Scientist: How does a small helical binder hold on to a patch of greasy side chains bordered by arginines? That is the problem posed by this site on a restriction endonuclease type IV Mrr domain-containing protein from Cnuibacter physcomitrellae.

The target sequence is: MAAGLLSEDDVVRSVMAHLKAGGWTIESFALSHQHGDDIVAVRGMEKLLVEAKGEGSSRVGSRRHGLAFNRNQVRTHVSVAVVRAMQVVSSAHAAAAIALPSNVLHRSEVTRIAVALRMIGVQVFWVAADGSVELQA

The starting binder is: DKKLEELVEEIVEYFEKEKGIPRLDIKIFAVVVGLLSENLEENEKLLKEYFEKMKKMSRKEIIELMDKEINKFINQ

In silico complex, binder last:
Amino acid sequence: MAAGLLSEDDVVRSVMAHLKAGGWTIESFALSHQHGDDIVAVRGMEKLLVEAKGEGSSRVGSRRHGLAFNRNQVRTHVSVAVVRAMQVVSSAHAAAAIALPSNVLHRSEVTRIAVALRMIGVQVFWVAADGSVELQA
Amino acid sequence: DKKLEELVEEIVEYFEKEKGIPRLDIKIFAVVVGLLSENLEENEKLLKEYFEKMKKMSRKEIIELMDKEINKFINQ
Repeated sequence: MAAGLLSEDDVVRSVMAHLKAGGWTIESFALSHQHGDDIVAVRGMEKLLVEAKGEGSSRVGSRRHGLAFNRNQVRTHVSVAVVRAMQVVSSAHAAAAIALPSNVLHRSEVTRIAVALRMIGVQVFWVAADGSVELQA
Repeated sequence: DKKLEELVEEIVEYFEKEKGIPRLDIKIFAVVVGLLSENLEENEKLLKEYFEKMKKMSRKEIIELMDKEINKFINQ
């Protein structure tokens, strides 16, 4: 069981485990030091691209290394993830999802756009501190 | 929630029918307006404001407005 803040890499690993348990094959993934889409998963004819964000800085040398993201940072990170998901929906023959730490700040930011996200078919994976993953209803 | 969903559907129906803009494009724009808002109340307010403004615009002008707002987030 992980203690402290979920990094983006923690979120990626948790979502990959969740997808594998659900019958998905991970076609590719990228951790924070790698290039490419965070997660590309396939299941039969279905393809899913997932953009993930952590709840604290994982970059060495950053002013806020080891600190939880504040509300403004969370808002920016959620916006970036949503934009990527919108690009996938617009241009690819693939489903899109975002994966976020299940905490008050991230959930609050998603609440204000949840209706529109549902209407364009973007899924939200909530990752808990223990690594468990919940798909938003 | 239901009120916001009904508003978005109304906007989508109007611009698809009256301006020939694809439904998905309008729905994506609704997400962008949500990203610009601070909360659900402001989201509804901004959607109504964009809806009324866009009614007065040509299809080309609407597409240009939507592209402009979306690009604020893509080019960050």

Colleague: It has to bury nonpolar surface while satisfying the polar groups nearby. All the structures and binding changes here come from computation, not measurement. Each candidate is compared with the template, the best design so far.

Scientist: In the binder's second helix, Lys27 rests against the target's Met119 and Ile120, and Ala30 grazes its Ala116. What about Lys27 to Glu with Ala30 to Pro?

Colleague: That candidate scores far below the template, with no reliable binding arrangement. Proline probably disrupts the helix, though the charge reversal could also contribute.

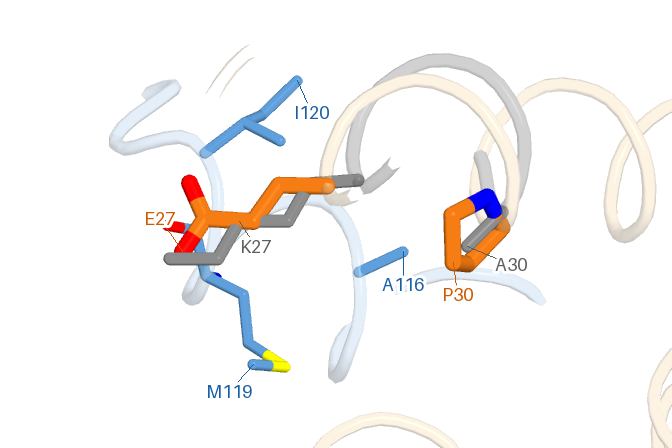
Lys27 to Glu and Ala30 to Pro near the target's Ala116, Met119 and Ile120, with old side chains gray, new ones orange and target residues blue. Throughout, dashed lines are the polar contacts of just the one model drawn; the text counts only contacts that most of the models share.

Scientist: Take Lys27 to Arg with Leu35 to Phe. Leu35 nestles against the target's Ser79, Val82 and Ile113, and its backbone hydrogen-bonds to Arg75 and Arg112.

Colleague: This is expected to be a weaker binder. The pose shifts: Phe35 trades those contacts for the target's Ala116, and Arg27 keeps only Ile120. The ring may not fit leucine's niche, but neither swap is isolated.

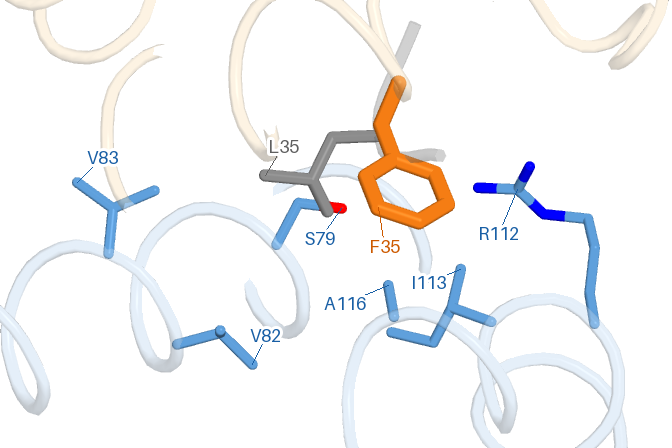
Leu35 to Phe among the target's Ser79, Val82, Val83, Arg112, Ile113 and Ala116.

Scientist: And Asn39 to Thr, in the loop after that helix? Asn39 only brushes the target's Arg112.

Colleague: It scores below the template. Threonine makes the same faint contact, so the interface offers no explanation. Perhaps asparagine suits the loop's shape better.

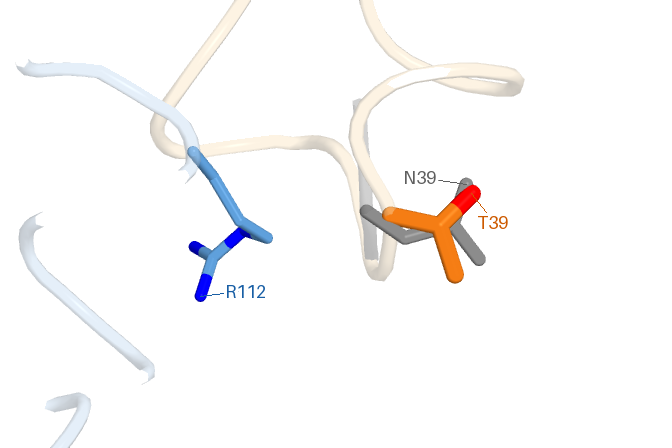
Asn39 to Thr beside the target's Arg112.

Scientist: What does Ala30 to Leu do, at that light contact with the target's Ala116?

Colleague: The result is expected to be a much weaker binder, and it finds no dependable pose. Leucine favors helices, so crowding is the likelier cause.

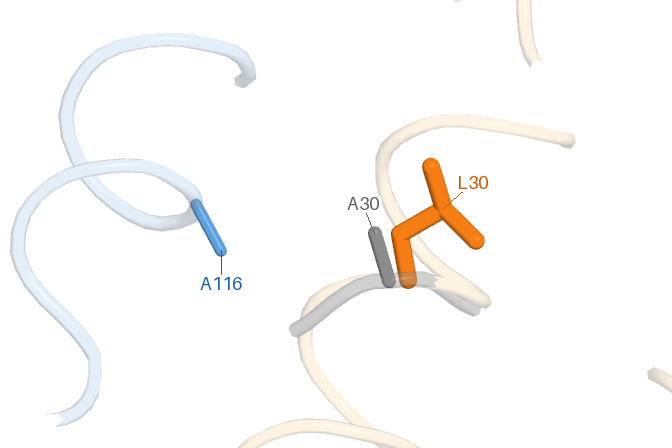
Ala30 to Leu beside the target's Ala116.

Scientist: Phe73, in the binder's fourth helix, leans on the target's Val83. How about Phe73 to Tyr?

Colleague: That scores below the template. The ring still meets Val83, so the added hydroxyl may simply be unwelcome in nonpolar surroundings.

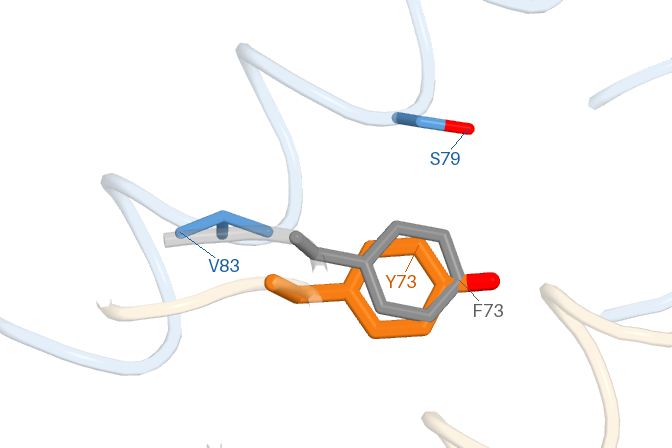
Phe73 to Tyr near the target's Ser79 and Val83.

Scientist: In the first helix, Glu5 lies against the target's Val115 and forms a salt bridge with Arg118. What follows from Glu5 to Leu?

Colleague: We expect a weaker binder, and its placement becomes uncertain. Leucine cannot pair with arginine's charge, which plausibly accounts for the loss.

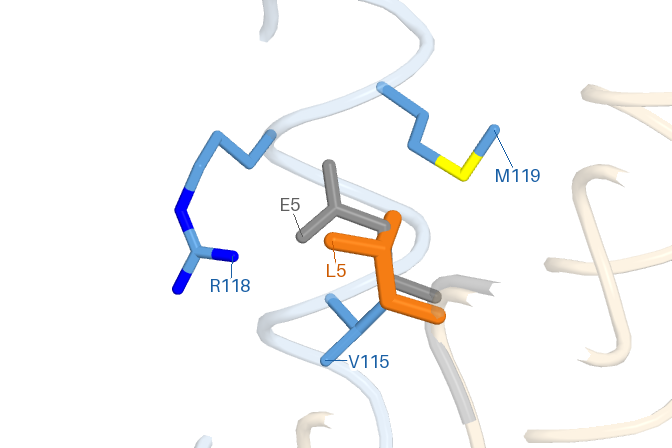
Glu5 to Leu near the target's Val115, Arg118 and Met119.

Scientist: Consider Ile74 to Ala, in the fourth helix. Ile74 skims the target's Val83 and Gln87.

Colleague: It scores above the template and replaces it. Ala74 still skims Val83, while the binder's Glu5 gains contact with the target's Met119. Less bulk may let the helices settle more comfortably.

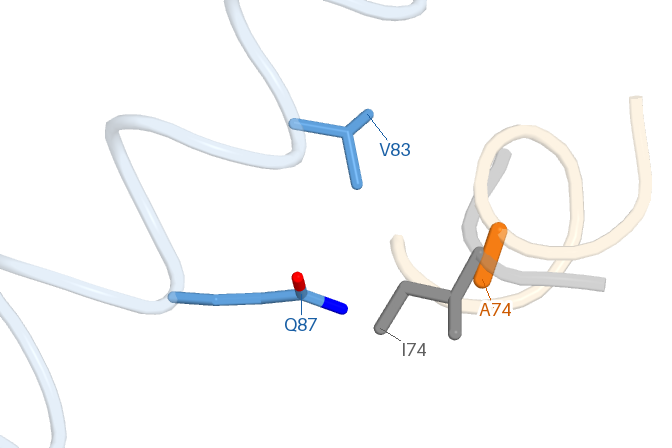
Ile74 to Ala near the target's Val83 and Gln87.

Scientist: Leu24 sits against the target's Val89 and Ile120, and Ser37 makes a backbone hydrogen bond to its Arg112. What about Leu24 to Phe with Ser37 to Tyr?

Colleague: The pair scores far below the template and yields no trustworthy pose. Either ring could be too large for its place.

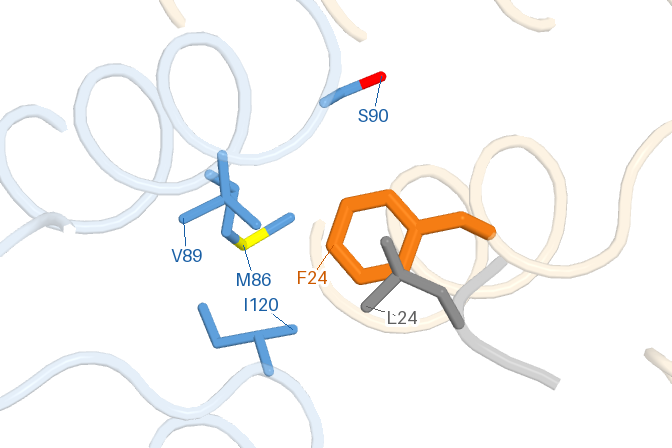
Leu24 to Phe near the target's Met86, Val89, Ser90 and Ile120.

Scientist: Asn43, in the third helix, hydrogen-bonds to the backbone of the target's Arg112. And Asn43 to Ala?

Colleague: That is expected to be a far weaker binder, without a convincing pose. A methyl group cannot make that bond, which suggests the amide anchors this edge of the interface.

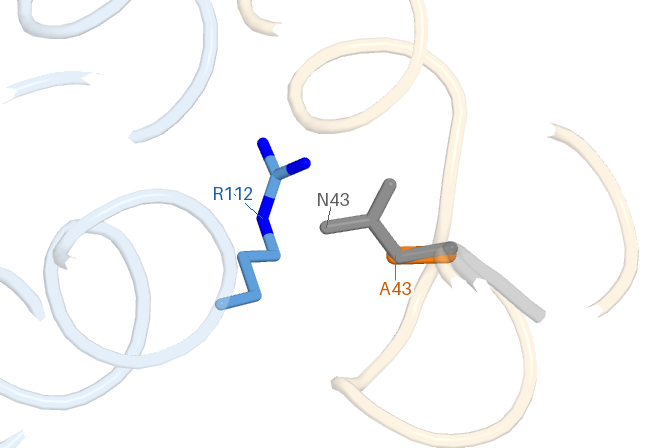
Asn43 to Ala beside the target's Arg112.

Scientist: How does Val32 to Gly fare with Glu38 to Arg? Val32 contacts the target's Met86, and the loop's Glu38 forms a salt bridge with its Arg75.

Colleague: It scores below the template. Gly32 hardly reaches Met86, Arg38 only grazes the target's Arg75 and Arg112, and the binder's Leu35 loses its bond to Arg112. Lost packing and charge repulsion could both matter.

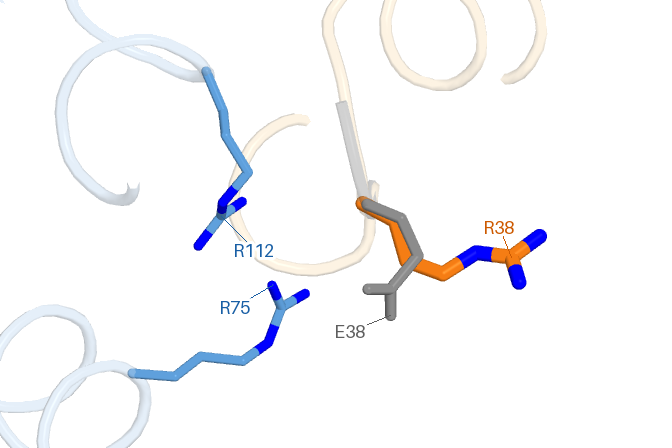
Glu38 to Arg near the target's Arg75 and Arg112.

Scientist: What about Glu38 to Gly alone, at that same salt bridge?

Colleague: This too is expected to be a weaker binder. Glycine has little contact with either arginine and brings no repulsion, so losing the acid seems costly in itself, although a floppier loop may contribute.

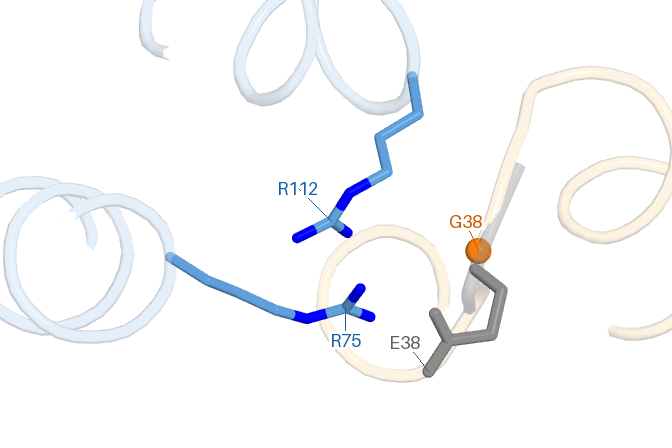
Glu38 to Gly near the target's Arg75 and Arg112.

Scientist: In the first helix, take Glu9 to Asn with Val12 to Ala. Glu9 rests on the target's Met119, while Val12 has no lasting target contact.

Colleague: Together they score above the template, and both are carried forward. Asn9 only brushes Met119, Ala12 stays clear, and the binder's Glu5 leaves the target's Val115. The contacts don't explain the gain or credit either swap.

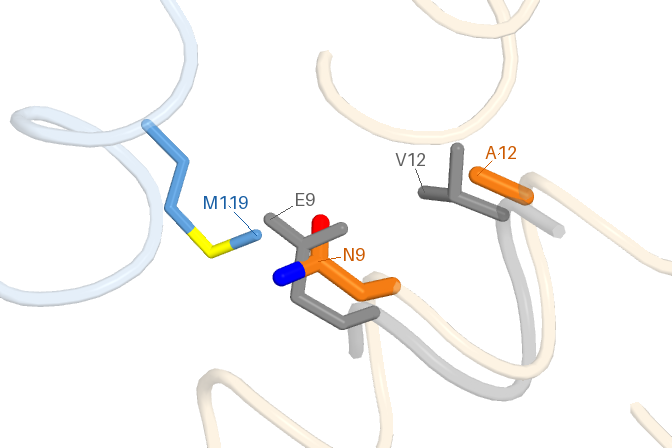
Glu9 to Asn and Val12 to Ala near the target's Met119.

Scientist: And Asn9 to Gly, at that faint contact with the target's Met119?

Colleague: It scores below the new template. The faint contact persists, and others are gained and lost elsewhere. Glycine's flexibility may loosen the helix.

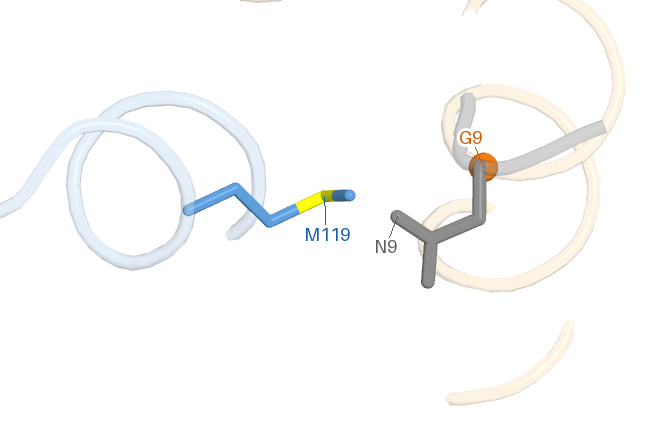
Asn9 to Gly beside the target's Met119.

Scientist: Leu40, in the third helix, lies along the target's Arg112. What does Leu40 to Ile change?

Colleague: It scores about level with the template, which stays. Isoleucine meets the same arginine, so either shape apparently serves.

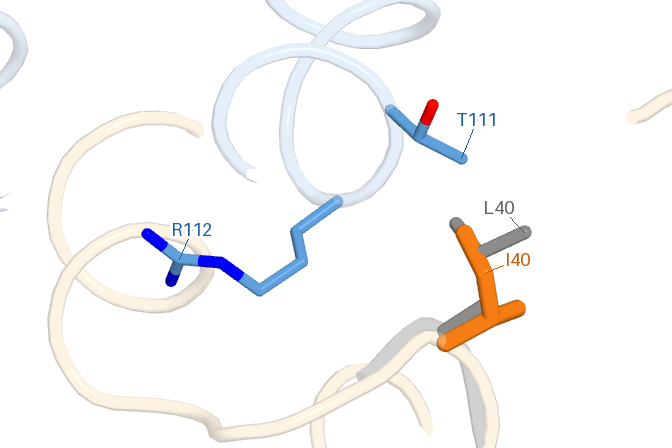
Leu40 to Ile near the target's Thr111 and Arg112.

Scientist: Consider Ala30 to Trp with Glu38 to Tyr. Ala30 grazes the target's Ala116, and Glu38 pairs with its Arg75.

Colleague: That is expected to be a much weaker binder. Trp30 spreads over the target's Val115, Ala116 and Met119, and Tyr38 rests on Arg75, but the salt bridge is gone and the binder's Val31 leaves the target's Leu117. Bulk at position 30 may prop the helix away, though the swaps can't be separated.

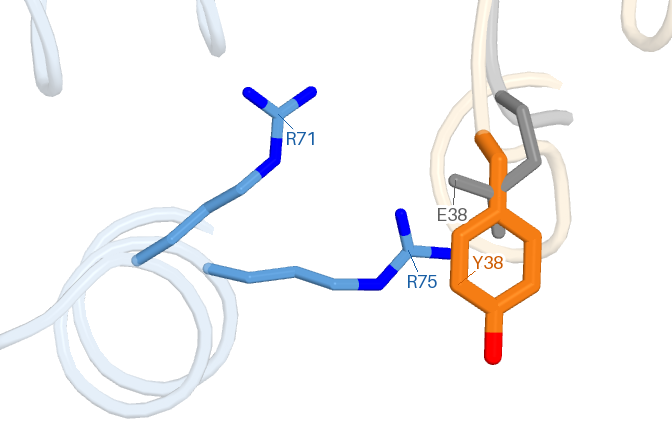
Glu38 to Tyr near the target's Arg71 and Arg75.

Scientist: Ile70, in the fourth helix, has no lasting contact with the target. How about Ile70 to Tyr?

Colleague: This is expected to be a stronger binder, and it becomes the template. Tyr70 reaches the target's Met86, and aromatic rings sit well against methionine. That probably outweighs the binder's Ile28 leaving the target's Ser90 and its Phe73 leaving Val83.

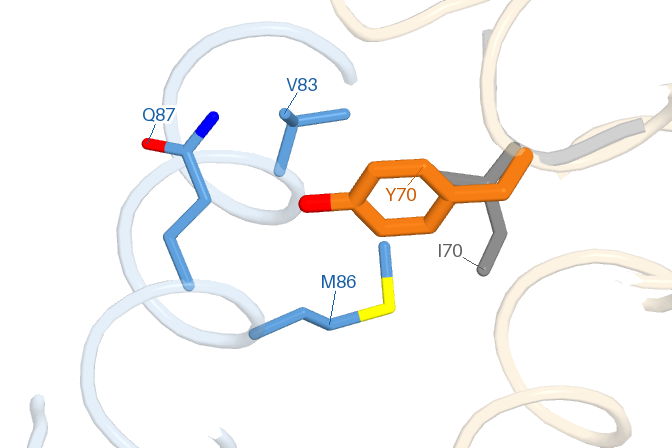
Ile70 to Tyr near the target's Val83, Met86 and Gln87.

Scientist: In the same helix, neither Glu64 nor Leu65 steadily touches the target. What about Glu64 to Ala with Leu65 to Phe?

Colleague: The candidate scores below the template. Neither newcomer reaches the target, and the binder's Ile28 even regains Ser90 there, so the cause may lie within the binder's own fold.

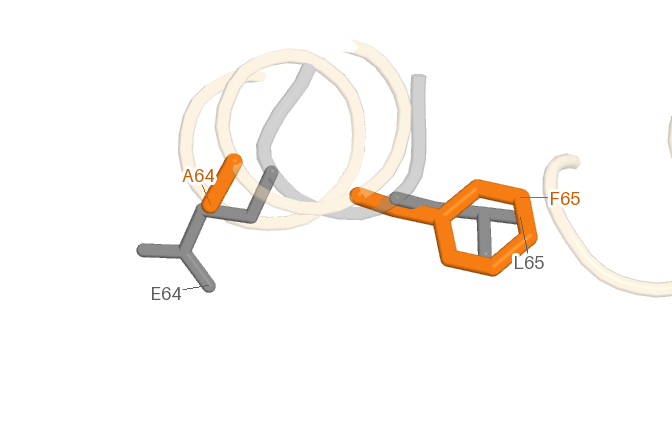
Glu64 to Ala and Leu65 to Phe, with no target residue close enough to show.

Scientist: Take Glu5 to Trp with Val8 to Tyr. Both old residues contact the target's Met119, and Glu5 also pairs with its Arg118.

Colleague: We expect a weaker binder. Both rings cover the target's Val115 and Met119, with Trp5 also on Arg118 and Tyr8 on Ala116. Yet the salt bridge disappears, and the binder's Leu35 loses the target's Ile113. Extra surface seems not to repay those losses, though either swap could be responsible.

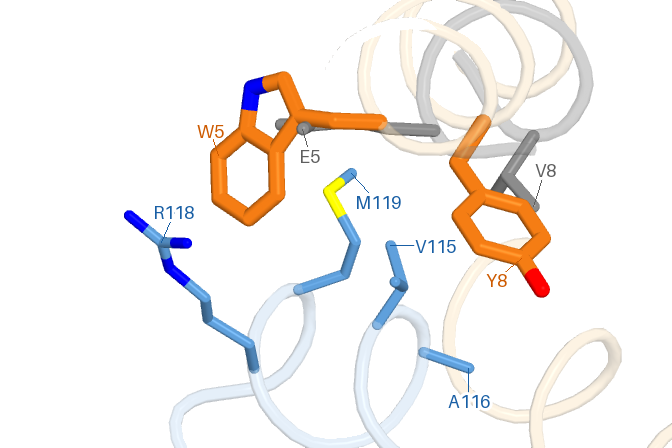
Glu5 to Trp and Val8 to Tyr near the target's Val115, Ala116, Arg118 and Met119.

Scientist: And Asn39 to Thr with Glu44 to Ile? Asn39 brushes the target's Arg112, while Glu44, in the third helix, has no steady target contact.

Colleague: It scores below the template. Thr39 still brushes Arg112 and Ile44 stays clear, but the binder's Leu35 loses its backbone bond to that arginine. This fits the idea that threonine disturbs the loop, without clearing Ile44.

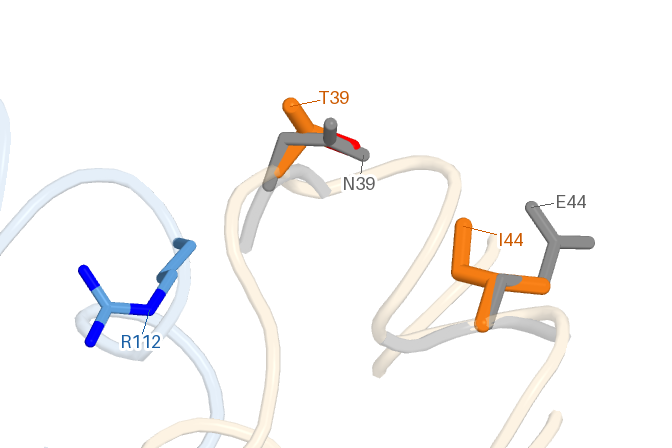
Asn39 to Thr and Glu44 to Ile, with the target's Arg112.

Scientist: Which design comes out best overall?

Colleague: The one carrying Glu9 to Asn, Val12 to Ala, Ile70 to Tyr and Ile74 to Ala. It is expected to be a much stronger binder than the start, and its interface is modelled with confidence.

Its sequence is: DKKLEELVNEIAEYFEKEKGIPRLDIKIFAVVVGLLSENLEENEKLLKEYFEKMKKMSRKEIIELMDKEYNKFANQ

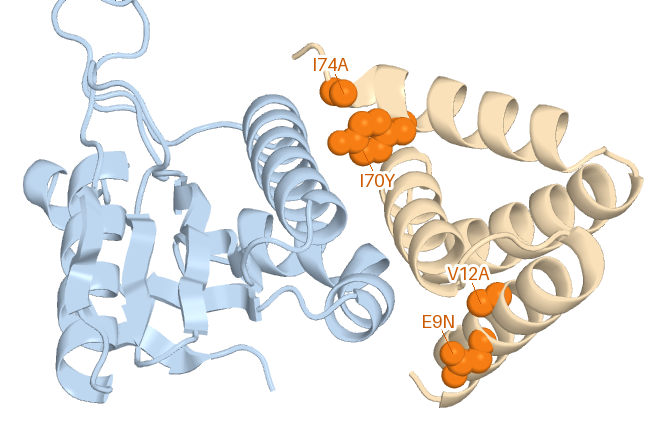
The whole final complex, with the target pale blue, the binder pale orange and side chains that differ from the start as orange spheres.

Scientist: So what does this target want from a binder?

Colleague: The predictions favor a nonpolar face on the second helix. The binder's Leu24, Ile28, Val31, Val32 and Leu35 cover the target's Val82, Met86, Val89, Ile113, Ala116, Leu117 and Ile120. Leu4, Val8 and Lys27 extend that cover to the target's Val115 and Met119, and Tyr70 adds a ring against its Met86. Small residues suit binder positions 30 and 74.

At the rim, they favor acids at binder positions 5 and 38, facing the target's Arg118 and Arg75. The target's Arg112 is held by the backbone of Gly34, Leu35 and Ser37, by the Asn43 amide, and by leucine or isoleucine at position 40.

They argue against bulk or proline at binder position 30, glycine at 9, threonine at 39, tyrosine at 73, losing the Asn43 amide, and trading either salt bridge for more nonpolar surface.